Side-chain requirements of a minibinder against a type-4 uracil-DNA glycosylase

A protein surface that mixes arginines with small nonpolar residues and exposed backbone poses a divided chemical problem: a partner must cover the hydrocarbon without depriving the charged and polar groups of their hydrogen bonds. The site studied here, on the type-4 uracil-DNA glycosylase from Acidimicrobiaceae, was of this kind, and its partner was a 66-residue minibinder. All complexes were modelled, and every binding outcome was a prediction rather than a measurement.

Target sequence: MGLPELEALEAEVRACHACRLSAGRHQAVPGEGAAPAPLLVVGEGPGAREDELGRPFVGRSGQLLDALLADETGLDRSGLYIANTVKCRPPGNRTPRPDEVEACRGFLARQIHLVDPVVIVALGQSAAAWFLGPGARVGALRGQVLEWEGRALVVTYHPSAALRGGAAIVAALRSDLARASVALAERRR

Starting binder: SSEAEELAFGKRYLRLIRKNGIKEIMEKYGLKDKKEARKMWNAYMKEEYGASPEDEDEDEDEDDDD

Here is the predicted structure of the unmutated complex.
């Protein structure tokens, strides 16, 4: 049983044709999890598995992310919300273009309002830029807890980068998720 | 923990993802030979994520994982 306003928003996402990404998708991927939830995790956009199944982070990068979240925060999808900056799979898994992100921006903004998280984790450059602007650089911003609109914001690498043979990137993700977990414990009411 | 210990944990997560993915490929396509499933896994990971193959690990699948 979910929040009715979030269910309505998710239906809007599934019907959306506001940008060119809708032309190549199998289906839109709104987001998934609890609402309200204390933790929101934001990625870039759907990959092939996500596009087929209509769920975020269900491919191999999602399996890595789920394992790290469970180990470092103790939360699974029933205790958090996961979404992407764009809801439709870009052709060939390319990075979403700025105009595509802008066309889709309203959905994530409304999801943040409805989920009402105390901590947000931004995974990768696209997510970091959504919160902090196009000059945001993950390597410079990770390793700390930032503030964004009264909420904690933790920037880290996207788990797909770790799958390219980056064991050090997995370690950084682990460290940053542990940092998010501490911030979550400090901020929960 | 040392940098080496953190990298080892990172490699453990990546090895688990690969092991599970190969198992799923074998089940999905009814394969009995891990060698073919590893080739399909490597091709998928390269296509989807740009990942490099783990060739040495493939040659040692008959031994205990460590």
């Amino acid at each position: 049983m979910g929040l009715p306003e979030l269910e309505a928003l998710e239906a809007e996402v599934r019907a959306c044709h506001a940008c060119r990404l809708s032309a190549g998708r199998h289906q839109a991927v709104p987001g998934e999890g609890a609402a309200p939830a204390p933790l929101l995790v934001v990625g870039e956009g759907p990959g092939a598995r996500e596009d087929e199944l209509g769920r975020p982070f269900v491919g191999r990068s999602g399996q890595l992310l789920d394992a790290l979240l469970a180990d470092e925060t103790g939360l699974d999808r029933s205790g958090l919300y996961i979404a992407n900056t764009v809801k439709c799979r870009p052709p060939g898994n390319r990075t979403p273009r700025p105009d595509e992100v802008e066309a889709c921006r309203g959905f994530l903004a409304r999801q943040i309002h409805l989920v009402d998280p105390v901590v947000i984790v931004a995974l990768g450059q696209s997510a970091a830029a959504w919160f902090l602007g196009p000059g945001a650089r993950v390597g410079a911003l990770r390793g700390q807890v930032l503030e964004w609109e009264g909420r904690a914001l933790v920037v880290t690498y996207h788990p797909s980068a770790a799958l390219r043979g980056g064991a050090a990137i997995v370690a950084a993700l682990r460290s940053d998720l542990a940092r998010a977990s501490v911030a979550l414990a400090e901020r929960r009411r | 923990s040392s940098e080496a210990e953190e990298l080892a944990f990172g490699k453990r997560y990546l090895r688990l993802i690969r092991k599970n993915g190969i198992k799923e490929i074998m089940e999905k396509y009814g394969l009995k030979d891990k060698k073919e499933a590893r080739k399909m896994w490597n091709a998928y990971m390269k296509e989807e994520y740009g990942a490099s193959p783990e060739d040495e690990d493939e040659d040692e699948d008959e031994d205990d994982d460590d």

Each design was made from, and compared with, the current lead, initially the starting binder. Residues belong to the binder unless assigned to the target.

1. E24->D shortened a helix 1 residue salt-bridged to target R60, and M45->W enlarged a helix 2 residue lying against target R60 and L163. Modelled in complex with the target, the variant was seemingly a weaker binder and was set aside. It could not be placed reliably, so a shorter reach and crowding by the indole were only possible explanations.

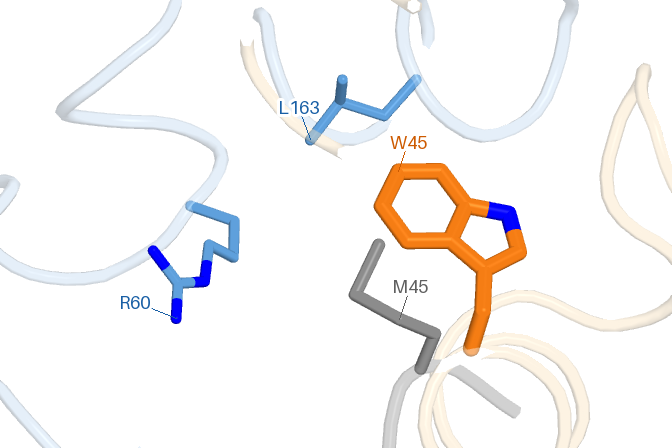
M45->W beside target R60 and L163, with the old side chain gray, the new one orange and target residues blue. Each close-up shows one of several predicted models, with close polar atoms joined by dashes; a bond that most other predictions lack is treated as absent in the text.

2. L7->I altered a contact with target A167 and A168, while E48->D shortened a residue hydrogen-bonded to target N93 and the backbone of target A48. Applied to this binder, the pair was predicted to be roughly neutral and was not kept. I7 retained the alanine contacts, D48 had no steady partner, Y44 left target R60, and Y13 gained packing against target D71. The bonds of E48 thus appeared dispensable or compensated here.

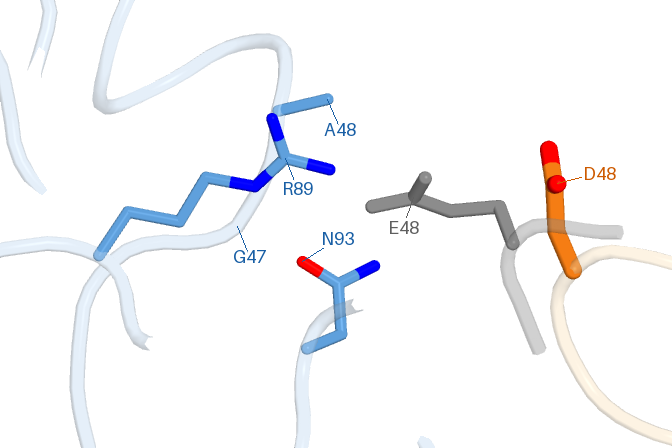
E48->D with target G47, A48, R89 and N93.

3. K11->R replaced a lysine resting on target A167, and N20->R an asparagine without a steady partner. The pair was predicted to be favorable for binding and gave the new lead. R11 stayed on target A167, while R20 just reached target Q63. These modest changes did not clearly explain the gain.

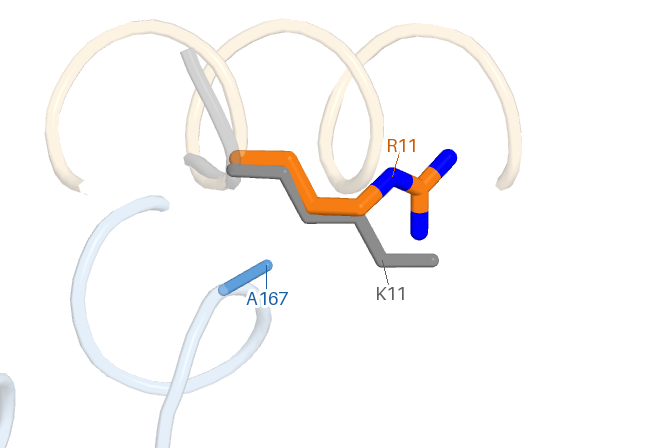
K11->R beside target A167.

4. F9->D replaced a ring lying against target R174, and M45->G removed the side chain that met target R60 and L163. The modelled variant was seemingly a far weaker binder, and no dependable arrangement emerged. Glycine may have both emptied a packing site and loosened helix 2, although its effect was inseparable from that of D9.

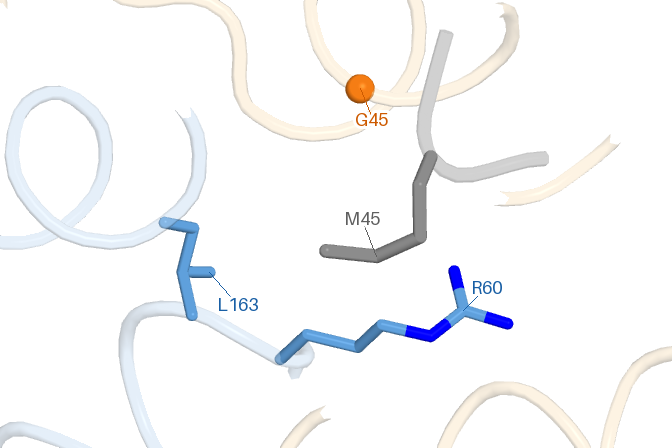
M45->G with target R60 and L163.

5. L16->M changed a residue with no lasting target contact, and W41->Y reduced a ring set against target R60. Applied to the current lead, they were predicted to be beneficial, and both were carried forward. Y41 still met target R60, M16 grazed target A67, and R20 now settled against target Q63. A closer seating of helix 1 may have helped, but neither substitution could be credited alone.

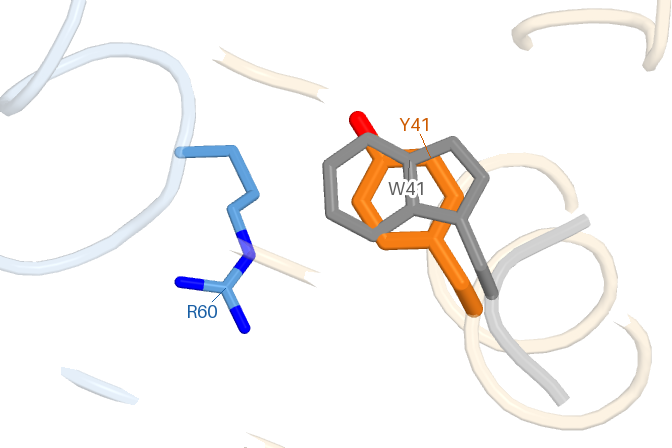
W41->Y beside target R60.

6. R20->I removed the arginine lying on target Q63, and E27->K reversed a charge with no steady target partner. The pair was predicted to be strongly unfavorable, and the binding geometry was uncertain. A short, branched side chain may have suited the polar glutamine poorly, or the lysine may have upset charge interactions within the binder.

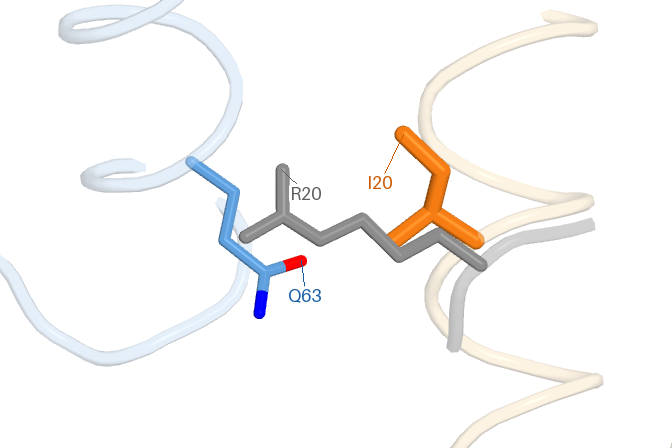
R20->I near target Q63, with the variant superposed on the earlier design's pose.

7. M45->I altered the contact with target R60 and L163. Alongside it, Y49->E replaced a tyrosine that lay against target R60, S61, S160 and L163 and hydrogen-bonded to the backbone of the first two. In the model, the variant was seemingly a much weaker binder, with no trustworthy placement. Glutamate probably could not reproduce the ring's packing, and isoleucine may have fitted less well than flexible methionine.

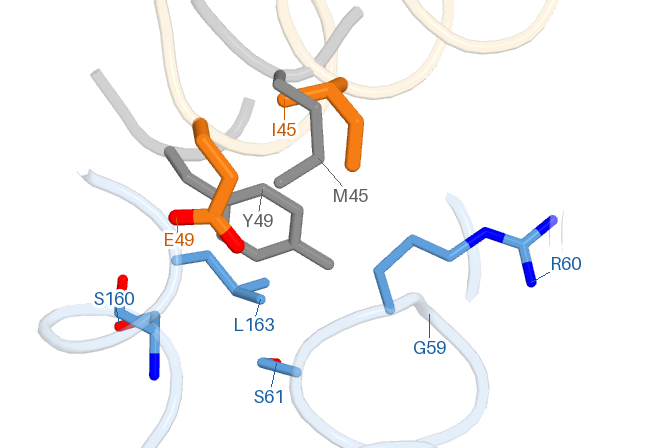
Y49->E and M45->I with target G59, R60, S61, S160 and L163.

8. I17->R changed a residue nestled among target R60, Q63 and L64, and A51->L enlarged a loop residue that brushed target L163 and R164. Together they were predicted to be highly detrimental. The complex was too uncertain to interpret, but a positive charge beside target R60, in place of nonpolar packing, was a plausible cost.

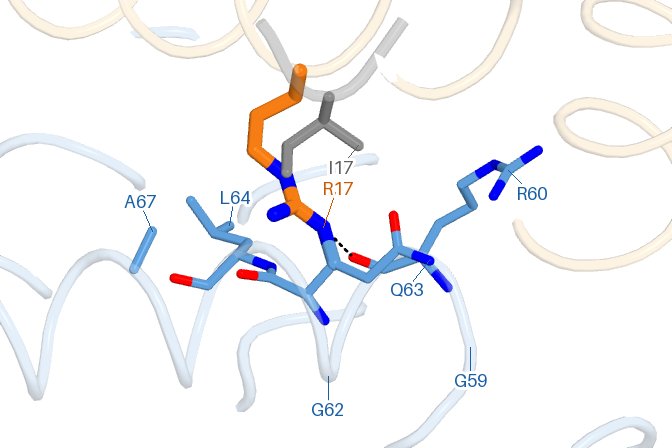
I17->R with target G59, R60, G62, Q63, L64 and A67.

9. G10->I added a side chain where helix 1 skimmed target A167 and V170, and Y44->W enlarged a ring in light contact with target R49, G59 and R60. The pair was computed to be very unfavorable. I10 pressed against target A167, V170 and A171, and W44 against target R60, but L7 lost target A168. Despite the added contacts, bulk at position 10 may have wedged apart helices that glycine allowed to approach closely.

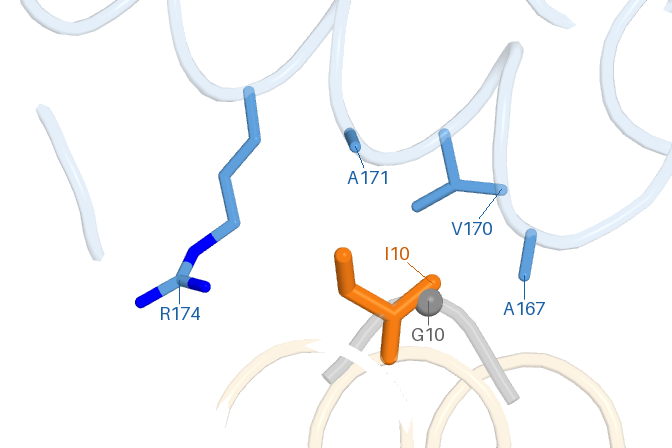
G10->I with target A167, V170, A171 and R174.

10. R11->D reversed the charge next to target A167, and Y49->F deleted the hydroxyl bonded to the backbone of target R60 and S61. Modelled with the target, this variant was seemingly a far weaker binder. F49 kept the ring packing but lost those bonds and its own backbone bond to target R164. D11 scarcely reached target A167, E48 lost its packing on target A48, and L14 gained target L163. The result suggested that the ring alone was insufficient, although D11 may have shared the cost.

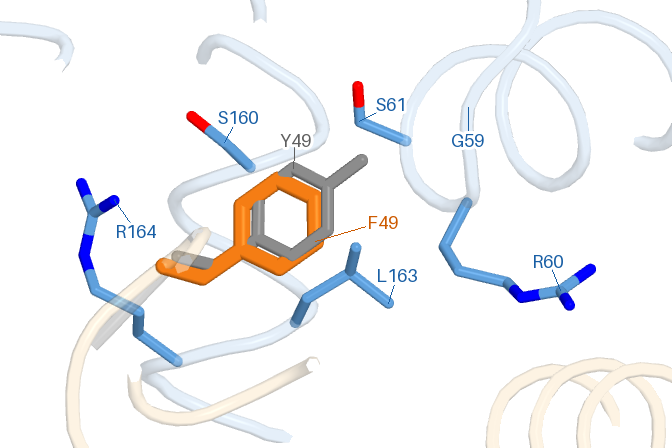
Y49->F with target G59, R60, S61, S160, L163 and R164.

11. R11->E and Y49->D put acids in place of the arginine on target A167 and the tyrosine bonded to target R60 and S61. Applied to the current lead, they were predicted to be severely detrimental, and no reliable complex was obtained. Any attraction to the target's arginines apparently failed to repay the loss of the original side chains.

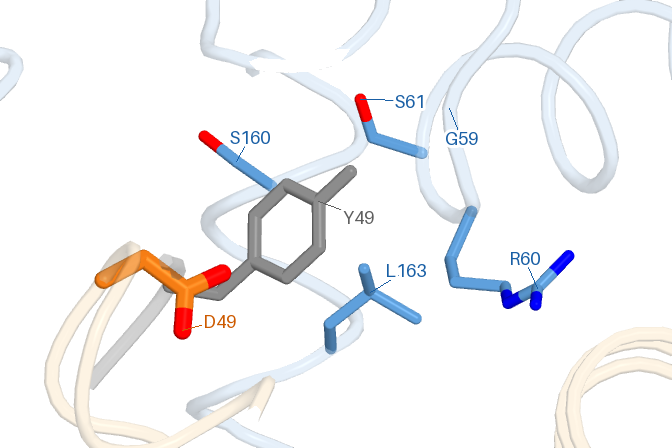
Y49->D near target G59, R60, S61, S160 and L163, with the variant superposed on the earlier design's pose.

12. E6->L replaced a glutamate at the fringe of target A171, and I17->W enlarged the residue among target R60, Q63 and L64. The pair was predicted to be strongly unfavorable. L6 rested on target A171, while W17 kept the old contacts and added target A67 and a backbone hydrogen bond to target R60. However, Y13 lost target A67 and its bond to target D71, and L14 lost target G166. The indole seemed to gain its contacts at its neighbours' expense.

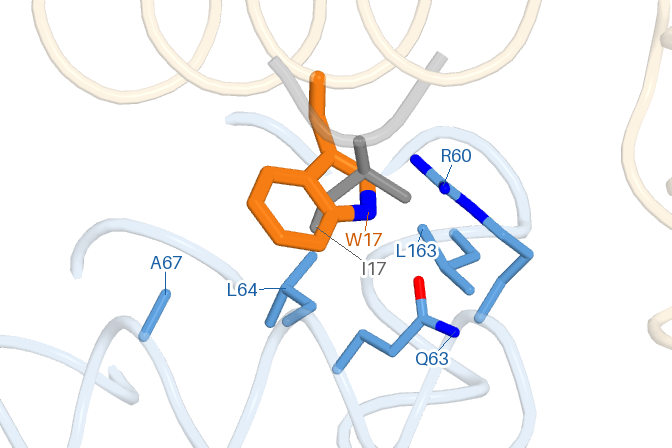
I17->W with target R60, Q63, L64, A67 and L163.

13. F9->I exchanged the ring on target R174 for an aliphatic group, while I22->V and S52->V changed residues lacking steady target contacts. The modelled variant was seemingly a stronger binder and became the current lead. I9 remained on target R174, and neither valine engaged the target. E6 gained a salt bridge to target R174, Y13 also reached that arginine, and A51 settled on target L163. The smaller residue at position 9 may have made the arginine more accessible, though the valines could have acted indirectly.

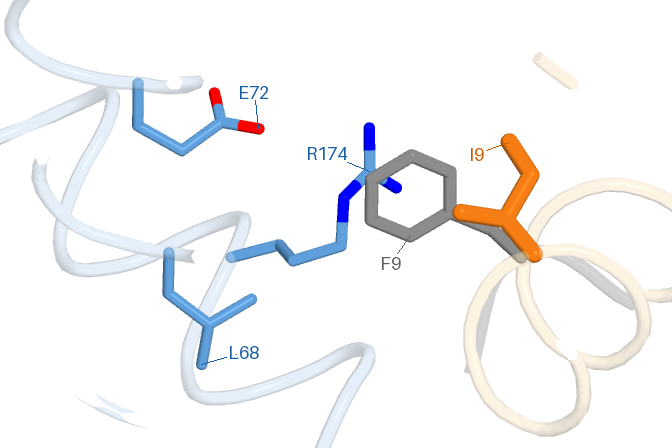
F9->I with target L68, E72 and R174.

14. L14->Y enlarged a residue lying on target G166 and V170, G21->D added an acid near target R60, and Y44->W altered a ring that grazed target R49 and R60. Applied together, they were predicted to be highly detrimental, and the binder's position was left unresolved. Tyrosine may have been too large for the close approach to the target's glycine, but W44, also present in design 9, was another suspect.

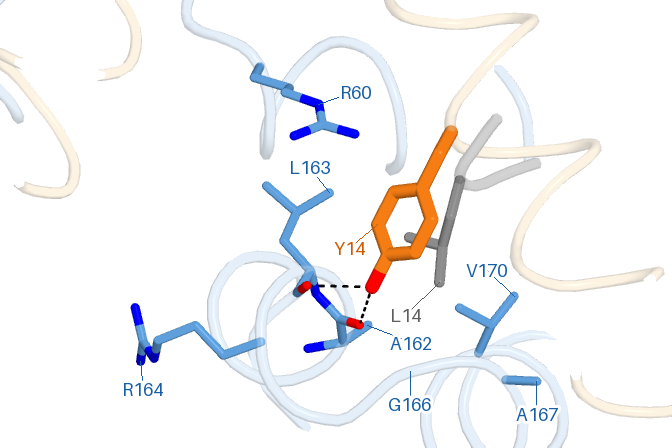
L14->Y with target R60, A162, L163, R164, G166, A167 and V170.

15. E48->Y replaced a glutamate hydrogen-bonded to target A48 and N93 and, in this lead, salt-bridged to target R89. Y49->E removed the tyrosine seated on target R60, S61, S160 and L163. The exchange was computed to be very unfavorable. Y48 kept only packing on target A48, and E49 only target L163 and the backbone bond to target R164. Acid and ring were both still present, but each seemed misplaced relative to its partners.

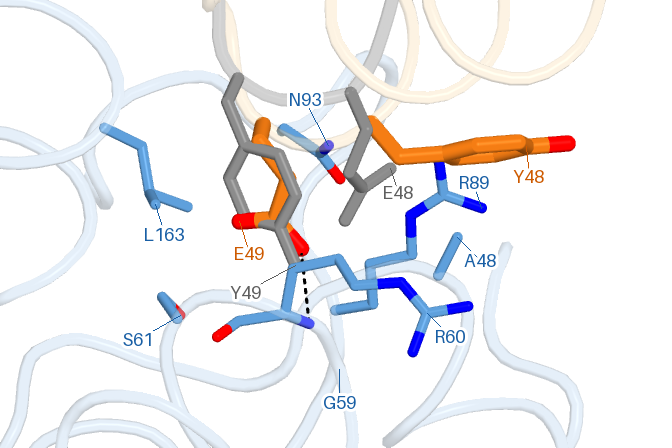
Y49->E and E48->Y with target A48, G59, R60, S61, R89, N93 and L163.

16. G10->D placed an acid near target A167 and V170, and I17->V trimmed the contact with target R60, Q63 and L64. Y13->D removed a ring that spanned target L64, A67, L68, V170 and R174 and hydrogen-bonded to target D71. As modelled, the variant was seemingly a far weaker binder, without a credible bound arrangement. Introducing charge over a nonpolar patch, close to a target aspartate, was a likely cause.

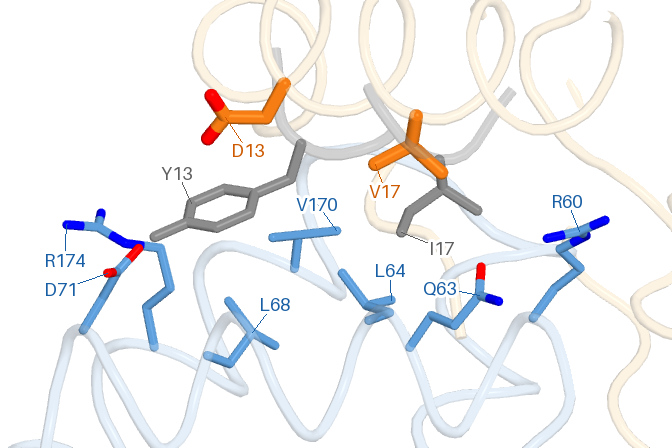
Y13->D and I17->V near target R60, Q63, L64, L68, D71, V170 and R174, with the variant superposed on the earlier design's pose.

17. E6->D shortened the acid paired with target R174, and M16->I changed a residue in glancing contact with target A67. Applied to the current lead, they were predicted to be about neutral and were not retained. D6 preserved the salt bridge, while I16 had no steady contact. Charge appeared to matter more than length at position 6.

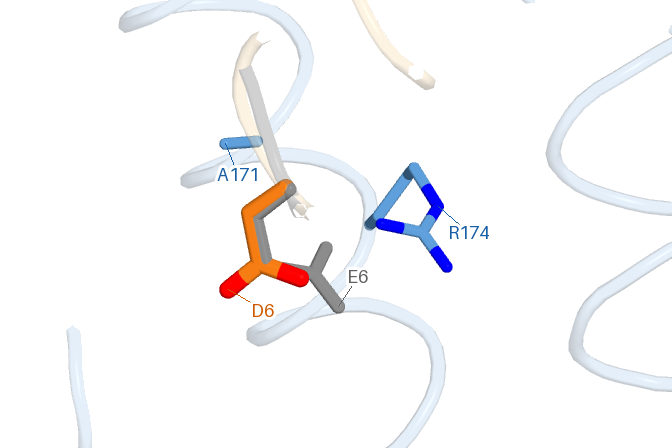
E6->D with target A171 and R174.

Design 13 was the best overall and was predicted to bind far better than the starting binder, with a confidently modelled interface. It carried K11->R, N20->R, L16->M, W41->Y, F9->I, I22->V and S52->V.

Final binder: SSEAEELAIGRRYLRMIRKRGVKEIMEKYGLKDKKEARKMYNAYMKEEYGAVPEDEDEDEDEDDDD

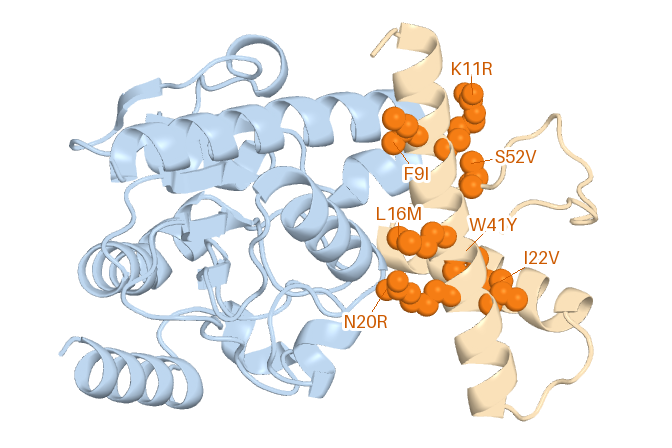
The final complex, with the target pale blue, the binder pale orange and side chains that differ from the start shown as orange spheres.

Because substitutions were always combined, the preferences of single positions remained inferences. On helix 1, the predictions favored Y13 across the target's nonpolar patch with its hydroxyl on target D71, medium aliphatic residues at 7, 9, 14 and 17, and glycine at 10. Around these, they favored arginines at 11 and 20, and acids at 6 and 24 to pair with target R174 and R60, respectively. On helix 2, they favored flexible M45 against target R60 and L163, and Y49, which combined ring packing with hydrogen bonds to the target backbone. E48 engaged target A48, R89 and N93, although aspartate was tolerated in one design. The predictions disfavored designs with added bulk at 10, 14, 17 or 44, charge at 13, 17 or 49, acids at 11, or no hydroxyl on the ring at 49.